The target was the heavy metal-binding domain-containing protein from Limosilactobacillus.

Target sequence (residues cited without a prefix): MEAVDEITLTTTEKIPENDYRIIGLVFGTATGEEKASAHEQAIKVLRDKAKRVGADVVVAMRFESTSSIVTAYGTAVKIVK

Starting antibody Fv (heavy chain H: and light chain L:, each numbered sequentially): VH: QVQLQESGPGLVKPSETLSLTCTVSGFSKTLNFYHWVRQAPGKGLEWLGVILNDGRTVYNTPFTSRLTISVDTSKNQFSLKLSSVTAADTAVYYCARSTLDYDVHWGQGTLVTVSS VL: EIVLTQSPDFQSVTPKEKVTITCRASQSVADDLHWYQQKPDQSPKLLIKHATTLDSGIPSRFSGSGSGTDFTLTINSLEAEDAATYYCQQSLLALLTFGQGTKLEIK

The two are predicted to dock like this:
Amino acid sequence: MEAVDEITLTTTEKIPENDYRIIGLVFGTATGEEKASAHEQAIKVLRDKAKRVGADVVVAMRFESTSSIVTAYGTAVKIVK
Amino acid sequence: QVQLQESGPGLVKPSETLSLTCTVSGFSKTLNFYHWVRQAPGKGLEWLGVILNDGRTVYNTPFTSRLTISVDTSKNQFSLKLSSVTAADTAVYYCARSTLDYDVHWGQGTLVTVSS
Amino acid sequence: EIVLTQSPDFQSVTPKEKVTITCRASQSVADDLHWYQQKPDQSPKLLIKHATTLDSGIPSRFSGSGSGTDFTLTINSLEAEDAATYYCQQSLLALLTFGQGTKLEIK
């Protein structure tokens, strides 16, 4: 298995490339009370979903937590050439 | 149980702005999606866009230049403005709320007619 | 951009028969596909979420199957009250992309 190319995640709405078009929202959820592990798992799921929908970058990424669930979410975008 | 109710003028003149408000029985502090969907007479359902409880919006592509969705959490409301309307914008407009685990609630819908 | 194509557009059916409606997605939506029922002058009503899960209060004669690109809604013993238009809808990107609808009428 080859290493998965890491889709760039950013917490800001701007990226260094040119303009982008929004293709939608992507989400990754993970369960567990160990915070760092759950956050890392949520990001992994989010990257996998972003890759599957053909995103170049996920912008404005944030976390949402409940007592047993961590969700990473953001805006999946395609860079306009 | 979440309840949603659309309100606004039922008649809008061509070239003007269609403006609707959805009142929600309570905004969630957790991630929720607040949608506008419309249905022209005799036609299928058409998603217009979504606003999240953090103010982030995503619009359906044909509407990106004319559509604004906004939220006022202090009033438990989110709103739609659709500019430069024509007869093609005549439809029943629905607001809806969904969650990540796809718990979904719909308003009853309101007919907006675009006519001279 | 994901397009959902339903089949058939229209079906006239006899009560107690099994009815099958299909939905094909232009690209994989995994299990993020949902089914709605809509009667005239009413809001859409969620029947099935995540391809196979019956929503609360929905009669067990309704079932959903499929994943990826090919999905099926089944009504195992049609009742007169099931005359309605049915829509598939995907939420892979938190969008409410809908199929064109399938109208069922009772013979």

All structures and binding effects described here were computed, and none was measured.

Step 1 combined H:Thr30Ala with L:Leu92Phe. H:Thr30 had only grazed target Glu64, and L:Leu92 had no stable contact. The variant ranked far lower than the start, which remained the current lead. It could not be placed reliably on the target, so no contacts explained the drop, and neither mutation could be singled out.

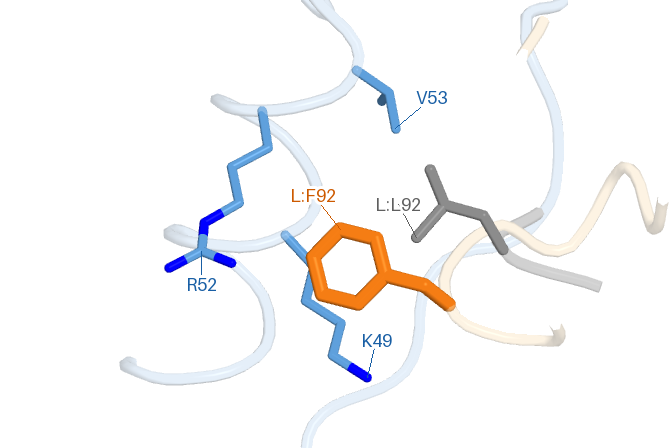
L:Leu92Phe with target Lys49, Arg52 and Val53, showing the old side chain in gray, the new one in orange and target residues in blue. Only one of the repeated predictions is pictured each time, with dashes for its possible hydrogen bonds; the text goes by what most predictions agree on, which may be fewer bonds.

Step 2 introduced L:Ala30Asp in CDR-L1, where the alanine had brushed Arg52 on a target helix. The modelled interface improved, and the variant became the current lead. The aspartate formed a salt bridge with Arg52, and this pairing of opposite charges probably supplied the gain.

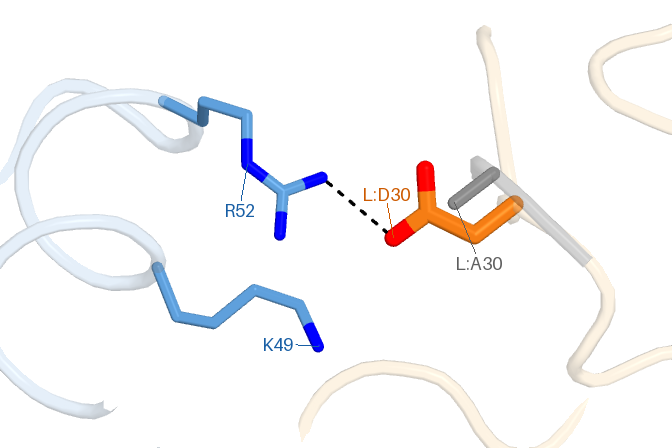
L:Ala30Asp beside target Lys49 and Arg52.

In step 3, L:Ala94Phe replaced a CDR-L3 alanine that lay against the target strand residues Leu25 and Phe27. The calculation disfavored it. Phenylalanine reached the same partners, suggesting that its rigid ring added bulk that the site accommodated poorly.

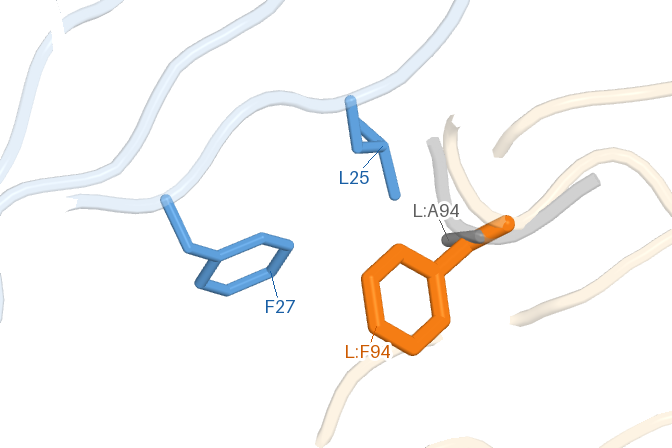
L:Ala94Phe with target Leu25 and Phe27.

Step 4 changed the same alanine by L:Ala94Leu and added L:Leu92Phe at a position still without a regular partner. The pair was predicted to bind better and was carried forward. L:Phe92 rested against helix residues Lys49 and Val53, L:Leu94 contacted Leu25, and L:Leu93 gained Ile23. Broader nonpolar packing probably helped, although the share of each mutation was unresolved.

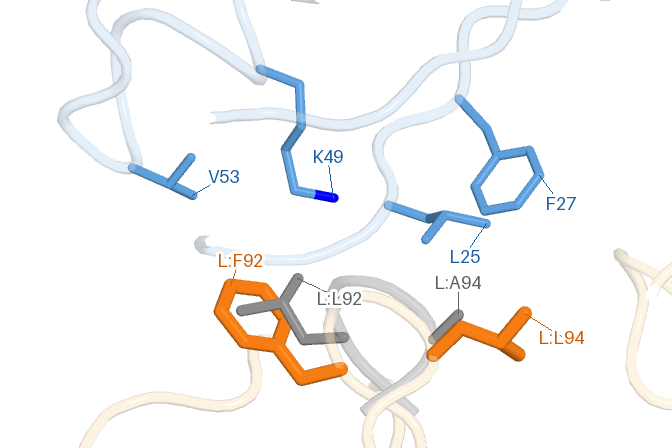
L:Ala94Leu and L:Leu92Phe with target Leu25, Phe27, Lys49 and Val53.

Step 5 made H:Arg56Val and H:Val58Phe in CDR-H2. The arginine had packed against Leu25, Ala60 and Tyr73 and hydrogen-bonded to Thr75 and the Ala60 backbone, while H:Val58 had skimmed Leu25. This variant ranked lower than the current lead. H:Phe58 covered Ile22, Gly24, Leu25 and Thr75, but H:Val56 made no lasting contact. The ring apparently did not make up for the missing arginine.

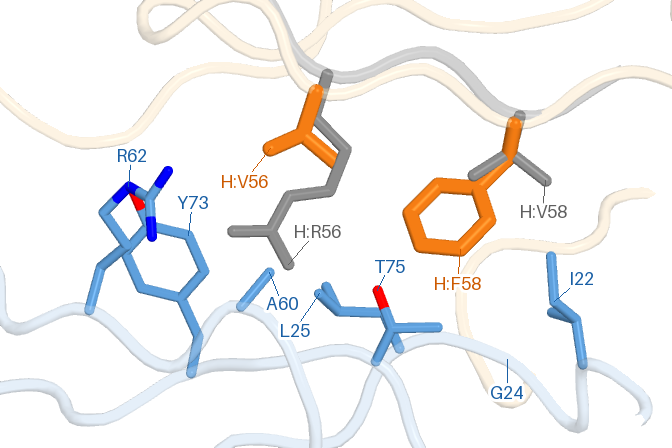
H:Arg56Val and H:Val58Phe with target Ile22, Leu25, Ala60, Tyr73 and Thr75.

Step 6, H:Arg56Ser, replaced that well-connected arginine alone. The modelled interface deteriorated. Serine did not engage the target, and L:Leu93 lost its backbone hydrogen bond with Leu25. A small polar side chain probably left the patch around Leu25 and Ala60 poorly covered.

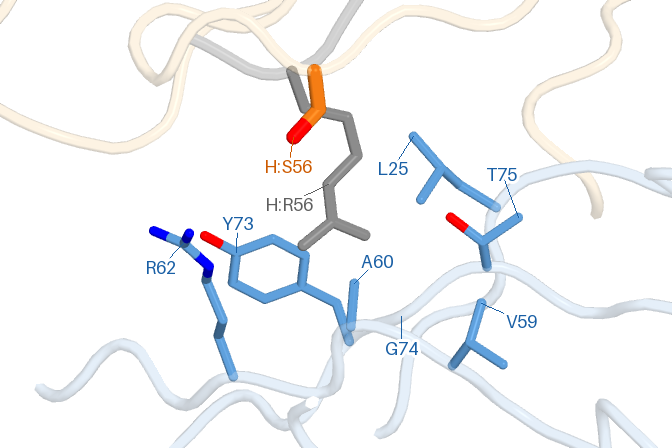
H:Arg56Ser near target Leu25, Ala60, Tyr73 and Thr75.

Step 7 paired H:Leu31Phe with L:Leu93Ile. H:Leu31, in CDR-H1, had contacted Phe27 and Tyr73; L:Leu93 had contacted Ile23, Gly24, Leu25 and Val53, besides making its backbone bond. The ranking was essentially unchanged, and the current lead stayed. H:Phe31 added Glu64 and Thr71, whereas L:Ile93 kept only Val53, and the backbone bond to Leu25 passed to L:Leu94. Gains and losses may have cancelled.

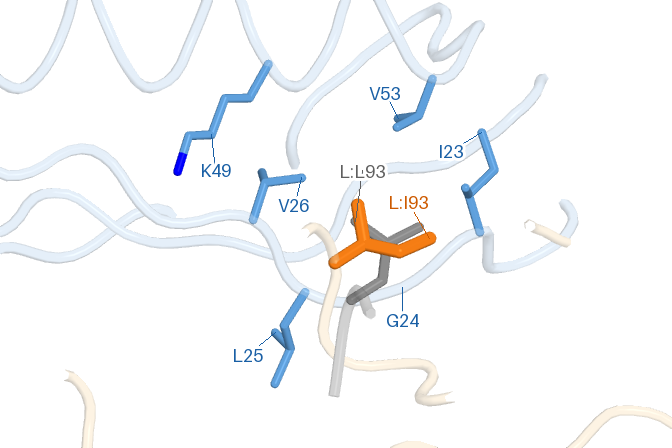
L:Leu93Ile with target Ile23 to Val26, Lys49 and Val53.

In step 8, L:Leu94Asp replaced the leucine lying on target Leu25. The variant was predicted to bind far worse. The aspartate sat against Leu25 and Phe27, and H:Asp54 lost its salt bridge with Arg62. Shielding a carboxylate from water on a nonpolar surface was the likely cost.

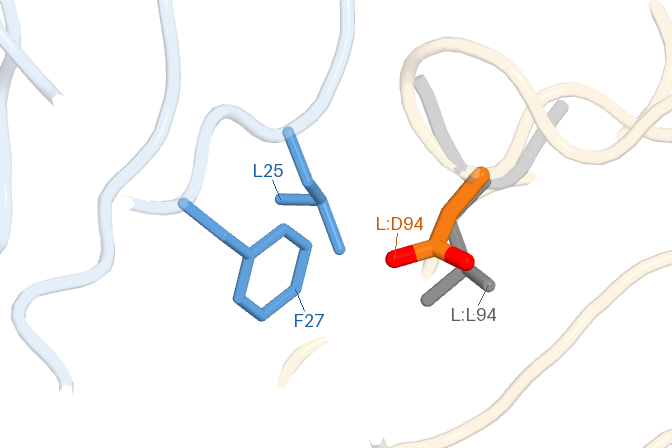
L:Leu94Asp beside target Leu25 and Phe27.

Step 9 joined H:Phe33Leu, at a ring that had met Phe27, with L:Leu93Ile, at the leucine spanning Ile23 to Leu25 and Val53. The calculation showed no clear preference, and neither was kept. H:Leu33 scarcely reached Phe27, while L:Ile93 contacted Ile23, Gly24, Val26 and Val53. New hydrogen bonds from L:Gln27 and L:Ser28 to Arg52 may have offset the reduced aromatic packing.

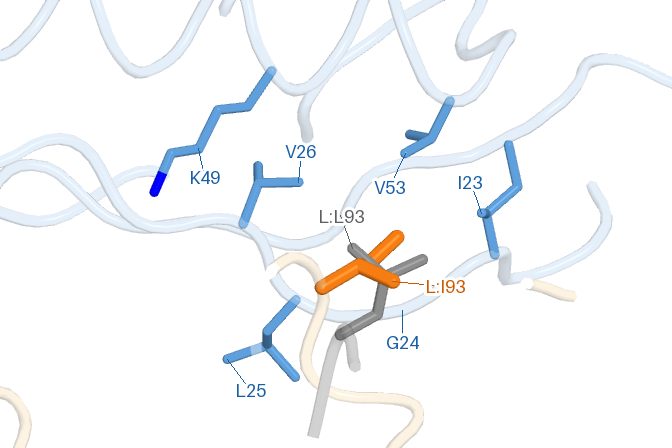
L:Leu93Ile among target Ile23, Gly24, Leu25, Val26 and Val53.

Step 10 comprised H:Thr30Tyr and L:Leu93Val. The threonine had lightly touched Glu64 and Thr66, and the leucine had bridged the Leu25 strand and Val53. The variant ranked level with the current lead and was not adopted. H:Tyr30 packed against Thr66, while L:Val93 retained only Gly24. Added contacts, including those of L:Ser28 and L:Phe92 with Arg52, possibly compensated for the shorter side chain.

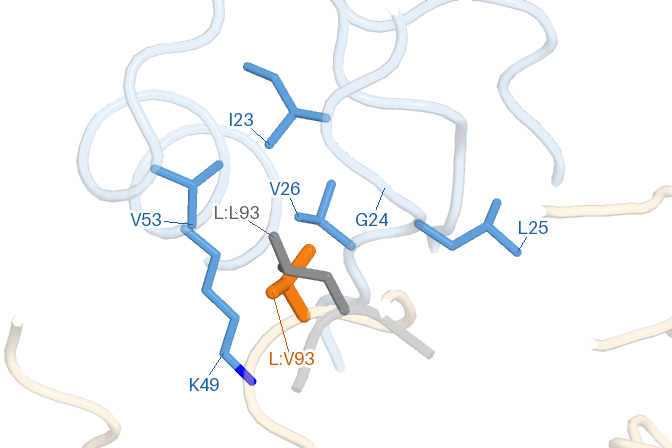
L:Leu93Val with target Ile23 to Val26 and Val53.

Step 11 introduced H:Asp54Glu and L:Leu94Pro. The aspartate had formed a salt bridge with Arg62 and a hydrogen bond with Tyr73, and the leucine had rested on Leu25. The modelled interface deteriorated sharply. H:Glu54 kept only the Tyr73 bond. L:Pro94 contacted Gly24 and Leu25, but its neighbors lost packing against Ile23, Gly24 and Val53. The broken salt bridge, a loop distorted by proline, or both could have been responsible.

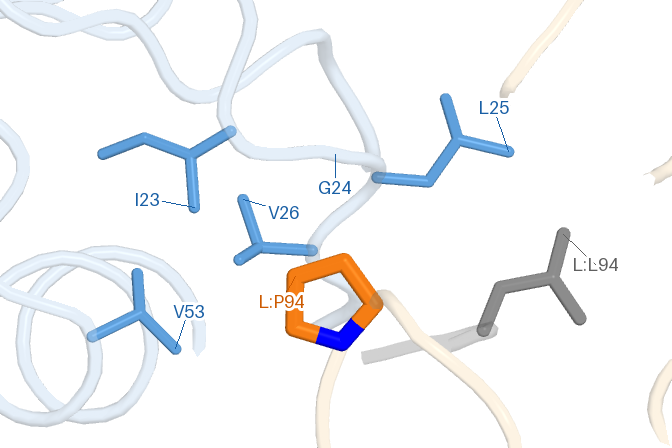
L:Leu94Pro with target Ile23 to Val26 and Val53, the old binder superimposed on the new pose.

Step 12 made L:Leu95Pro, at a residue in marginal contact with Ile23 and Gly24. It was strongly disfavored by the calculation. Proline touched the same residues just as lightly, but contacts shifted elsewhere: L:Phe92 lost Val53 and H:Leu31 lost Phe27. Its constrained backbone may have altered CDR-L3 and the seating of the antibody.

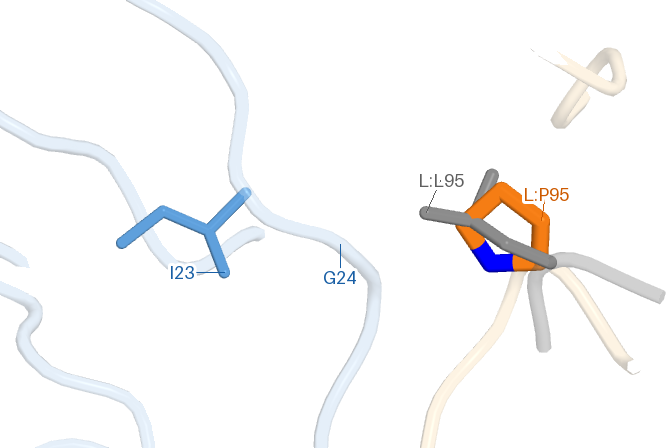
L:Leu95Pro near target Ile23 and Gly24.

Step 13 combined L:Leu93Ile with L:Leu95Tyr. The first leucine had packed against Ile23 to Leu25 and Val53, and the second had grazed Ile23 and Gly24. This variant ranked higher and became the current lead. L:Ile93 exchanged Leu25 for Val26, and hydrogen bonds formed from L:Ser28 to Arg52 and from L:Gln27 to the Arg52 backbone. Because L:Leu93Ile had brought no net gain in steps 7 and 9, the tyrosine may have contributed, but its own contacts stayed marginal and did not explain the result.

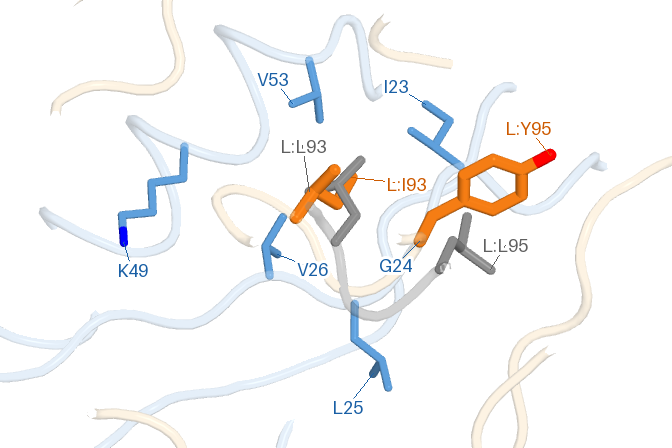
L:Leu93Ile and L:Leu95Tyr with target Ile23 to Val26, Lys49 and Val53.

Step 14 made H:Leu31Asn and H:Arg56Phe. The leucine had contacted Phe27, Glu64 and Tyr73. The arginine, though close to the like-charged Arg62, had engaged Leu25, Ala60 and Thr75. Predicted binding was much worse. H:Asn31 retained only Glu64, H:Phe56 met Leu25 and Thr75 without hydrogen bonds, and H:Asp54 lost its bond to Tyr73. Uncovering the target's aromatic rings plausibly contributed, although the mutations were not separated.

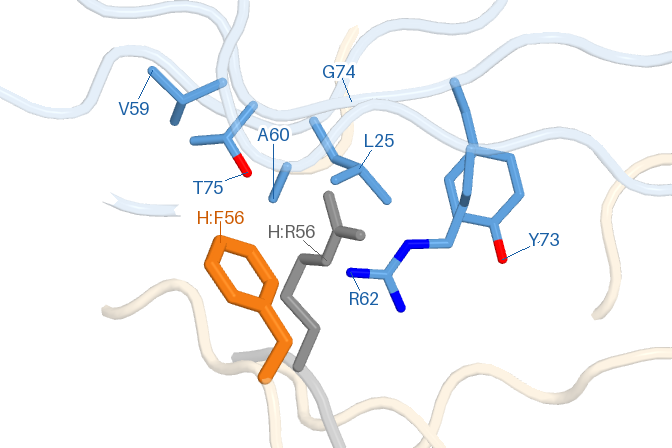
H:Arg56Phe with target Leu25, Ala60, Arg62, Tyr73 and Thr75.

Step 15 paired H:Lys29Arg with L:Ile93Glu. The lysine had hardly reached Glu64, whereas the isoleucine had lain against Ile23, Gly24, Val26 and Val53. The variant ranked far lower. No dependable model of the complex emerged. A charge in that nonpolar site seemed a likelier cause than the conservative heavy-chain change, but neither was tested alone.

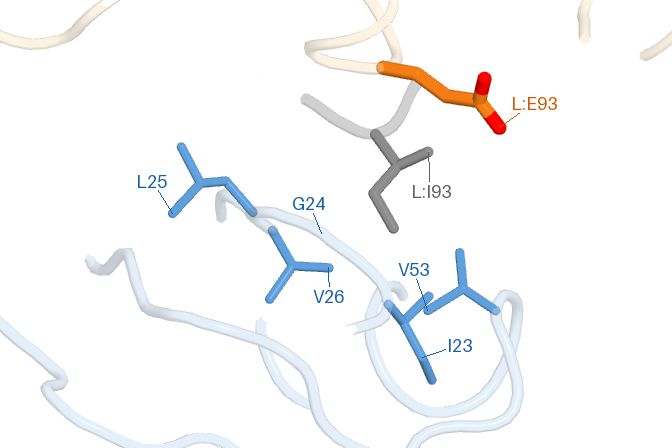
L:Ile93Glu with target Ile23 to Val26 and Val53.

In step 16, H:Arg56Pro removed the arginine that had packed against Leu25 and hydrogen-bonded to Ala60 and Thr75. Predicted binding was about the same, and the current lead was retained. Proline kept the Leu25 contact, unlike serine or valine, and H:Val58 gained Ile22 and Gly24. This packing, perhaps with relief of repulsion from Arg62, may have balanced the lost hydrogen bonds.

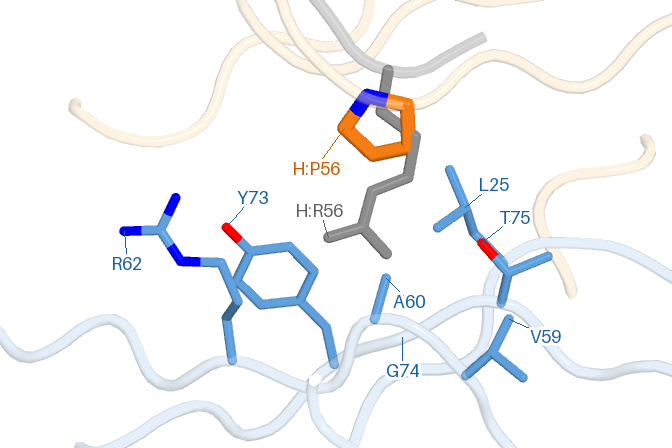
H:Arg56Pro near target Leu25, Ala60, Arg62 and Thr75.

Step 17 tested H:Leu31Phe alone, at the leucine touching Phe27, Glu64 and Tyr73. The ranking hardly moved, so leucine stayed. The ring kept those partners and added Thr71, but H:Leu100 lost Thr71, and H:Leu52 and H:Asp54 lost Tyr73. The larger side chain seemed mainly to redistribute contacts.

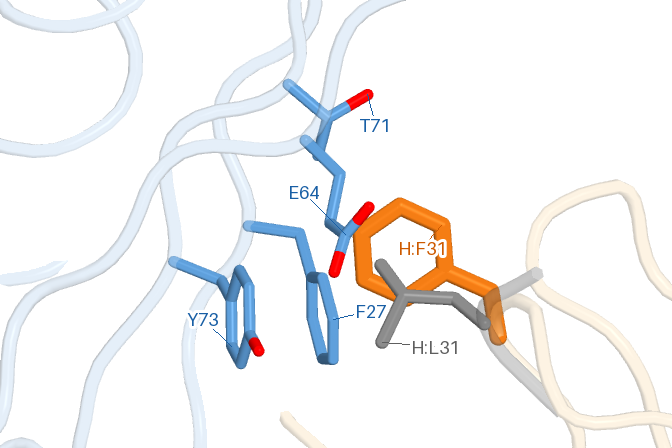
H:Leu31Phe with target Phe27, Glu64, Thr71 and Tyr73.

Step 18 introduced H:Thr30Asn where the threonine had brushed Glu64. The calculation was indifferent, and the mutation was not kept. Asparagine touched Glu64 just as faintly, consistent with an exchange of polar residues at the rim of the interface.

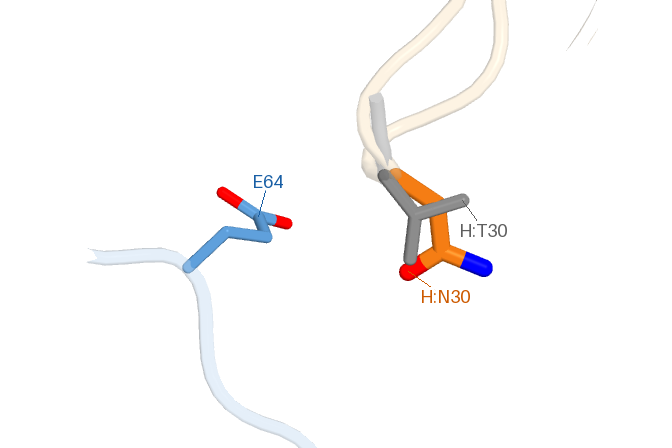
H:Thr30Asn beside target Glu64.

The best design of the series was that of step 13, carrying L:Ala30Asp, L:Leu92Phe, L:Leu93Ile, L:Ala94Leu and L:Leu95Tyr. It ranked far higher than the start, and its interface was predicted with confidence.

Its sequence was: VH: QVQLQESGPGLVKPSETLSLTCTVSGFSKTLNFYHWVRQAPGKGLEWLGVILNDGRTVYNTPFTSRLTISVDTSKNQFSLKLSSVTAADTAVYYCARSTLDYDVHWGQGTLVTVSS VL: EIVLTQSPDFQSVTPKEKVTITCRASQSVDDDLHWYQQKPDQSPKLLIKHATTLDSGIPSRFSGSGSGTDFTLTINSLEAEDAATYYCQQSFILYLTFGQGTKLEIK

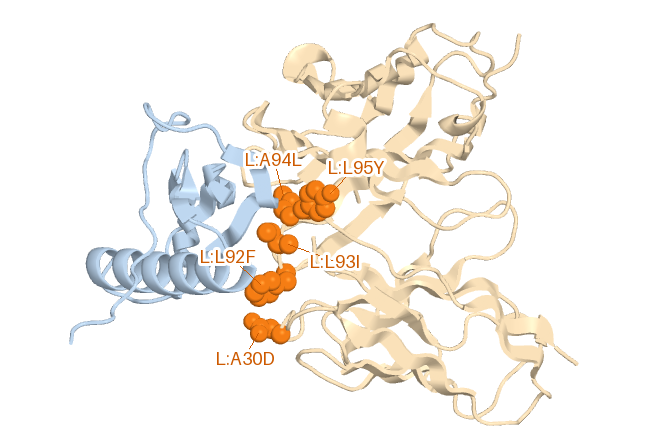
The whole final complex, with the target in pale blue, the binder in pale orange and side chains that differ from the start as orange spheres.

Overall, the predictions favored nonpolar coverage of the target's strands and adjoining helix, with an acidic residue at L:30 facing Arg52. In CDR-L3, the preferred combination placed aromatic L:Phe92 on the helix, aliphatic L:Ile93 between the strand and Val53, and L:Leu94 on Leu25 and Phe27 with a backbone bond to Leu25, alongside L:Tyr95. On the heavy chain, hydrophobic H:Leu31, H:Phe33, H:Leu52, H:Val58 and H:Leu100 covered Leu25, Phe27, Thr71 and Tyr73, while H:Asp54 hydrogen-bonded to Tyr73. H:56 was best served by arginine or proline, both of which reached Leu25.

The predictions disfavored aspartate or phenylalanine at L:94, proline at L:95 and serine at H:56. Less certainly, since they appeared only in paired mutations, glutamate at L:93 or H:54, proline at L:94, alanine at H:30, asparagine at H:31 and valine or phenylalanine at H:56 also looked best avoided.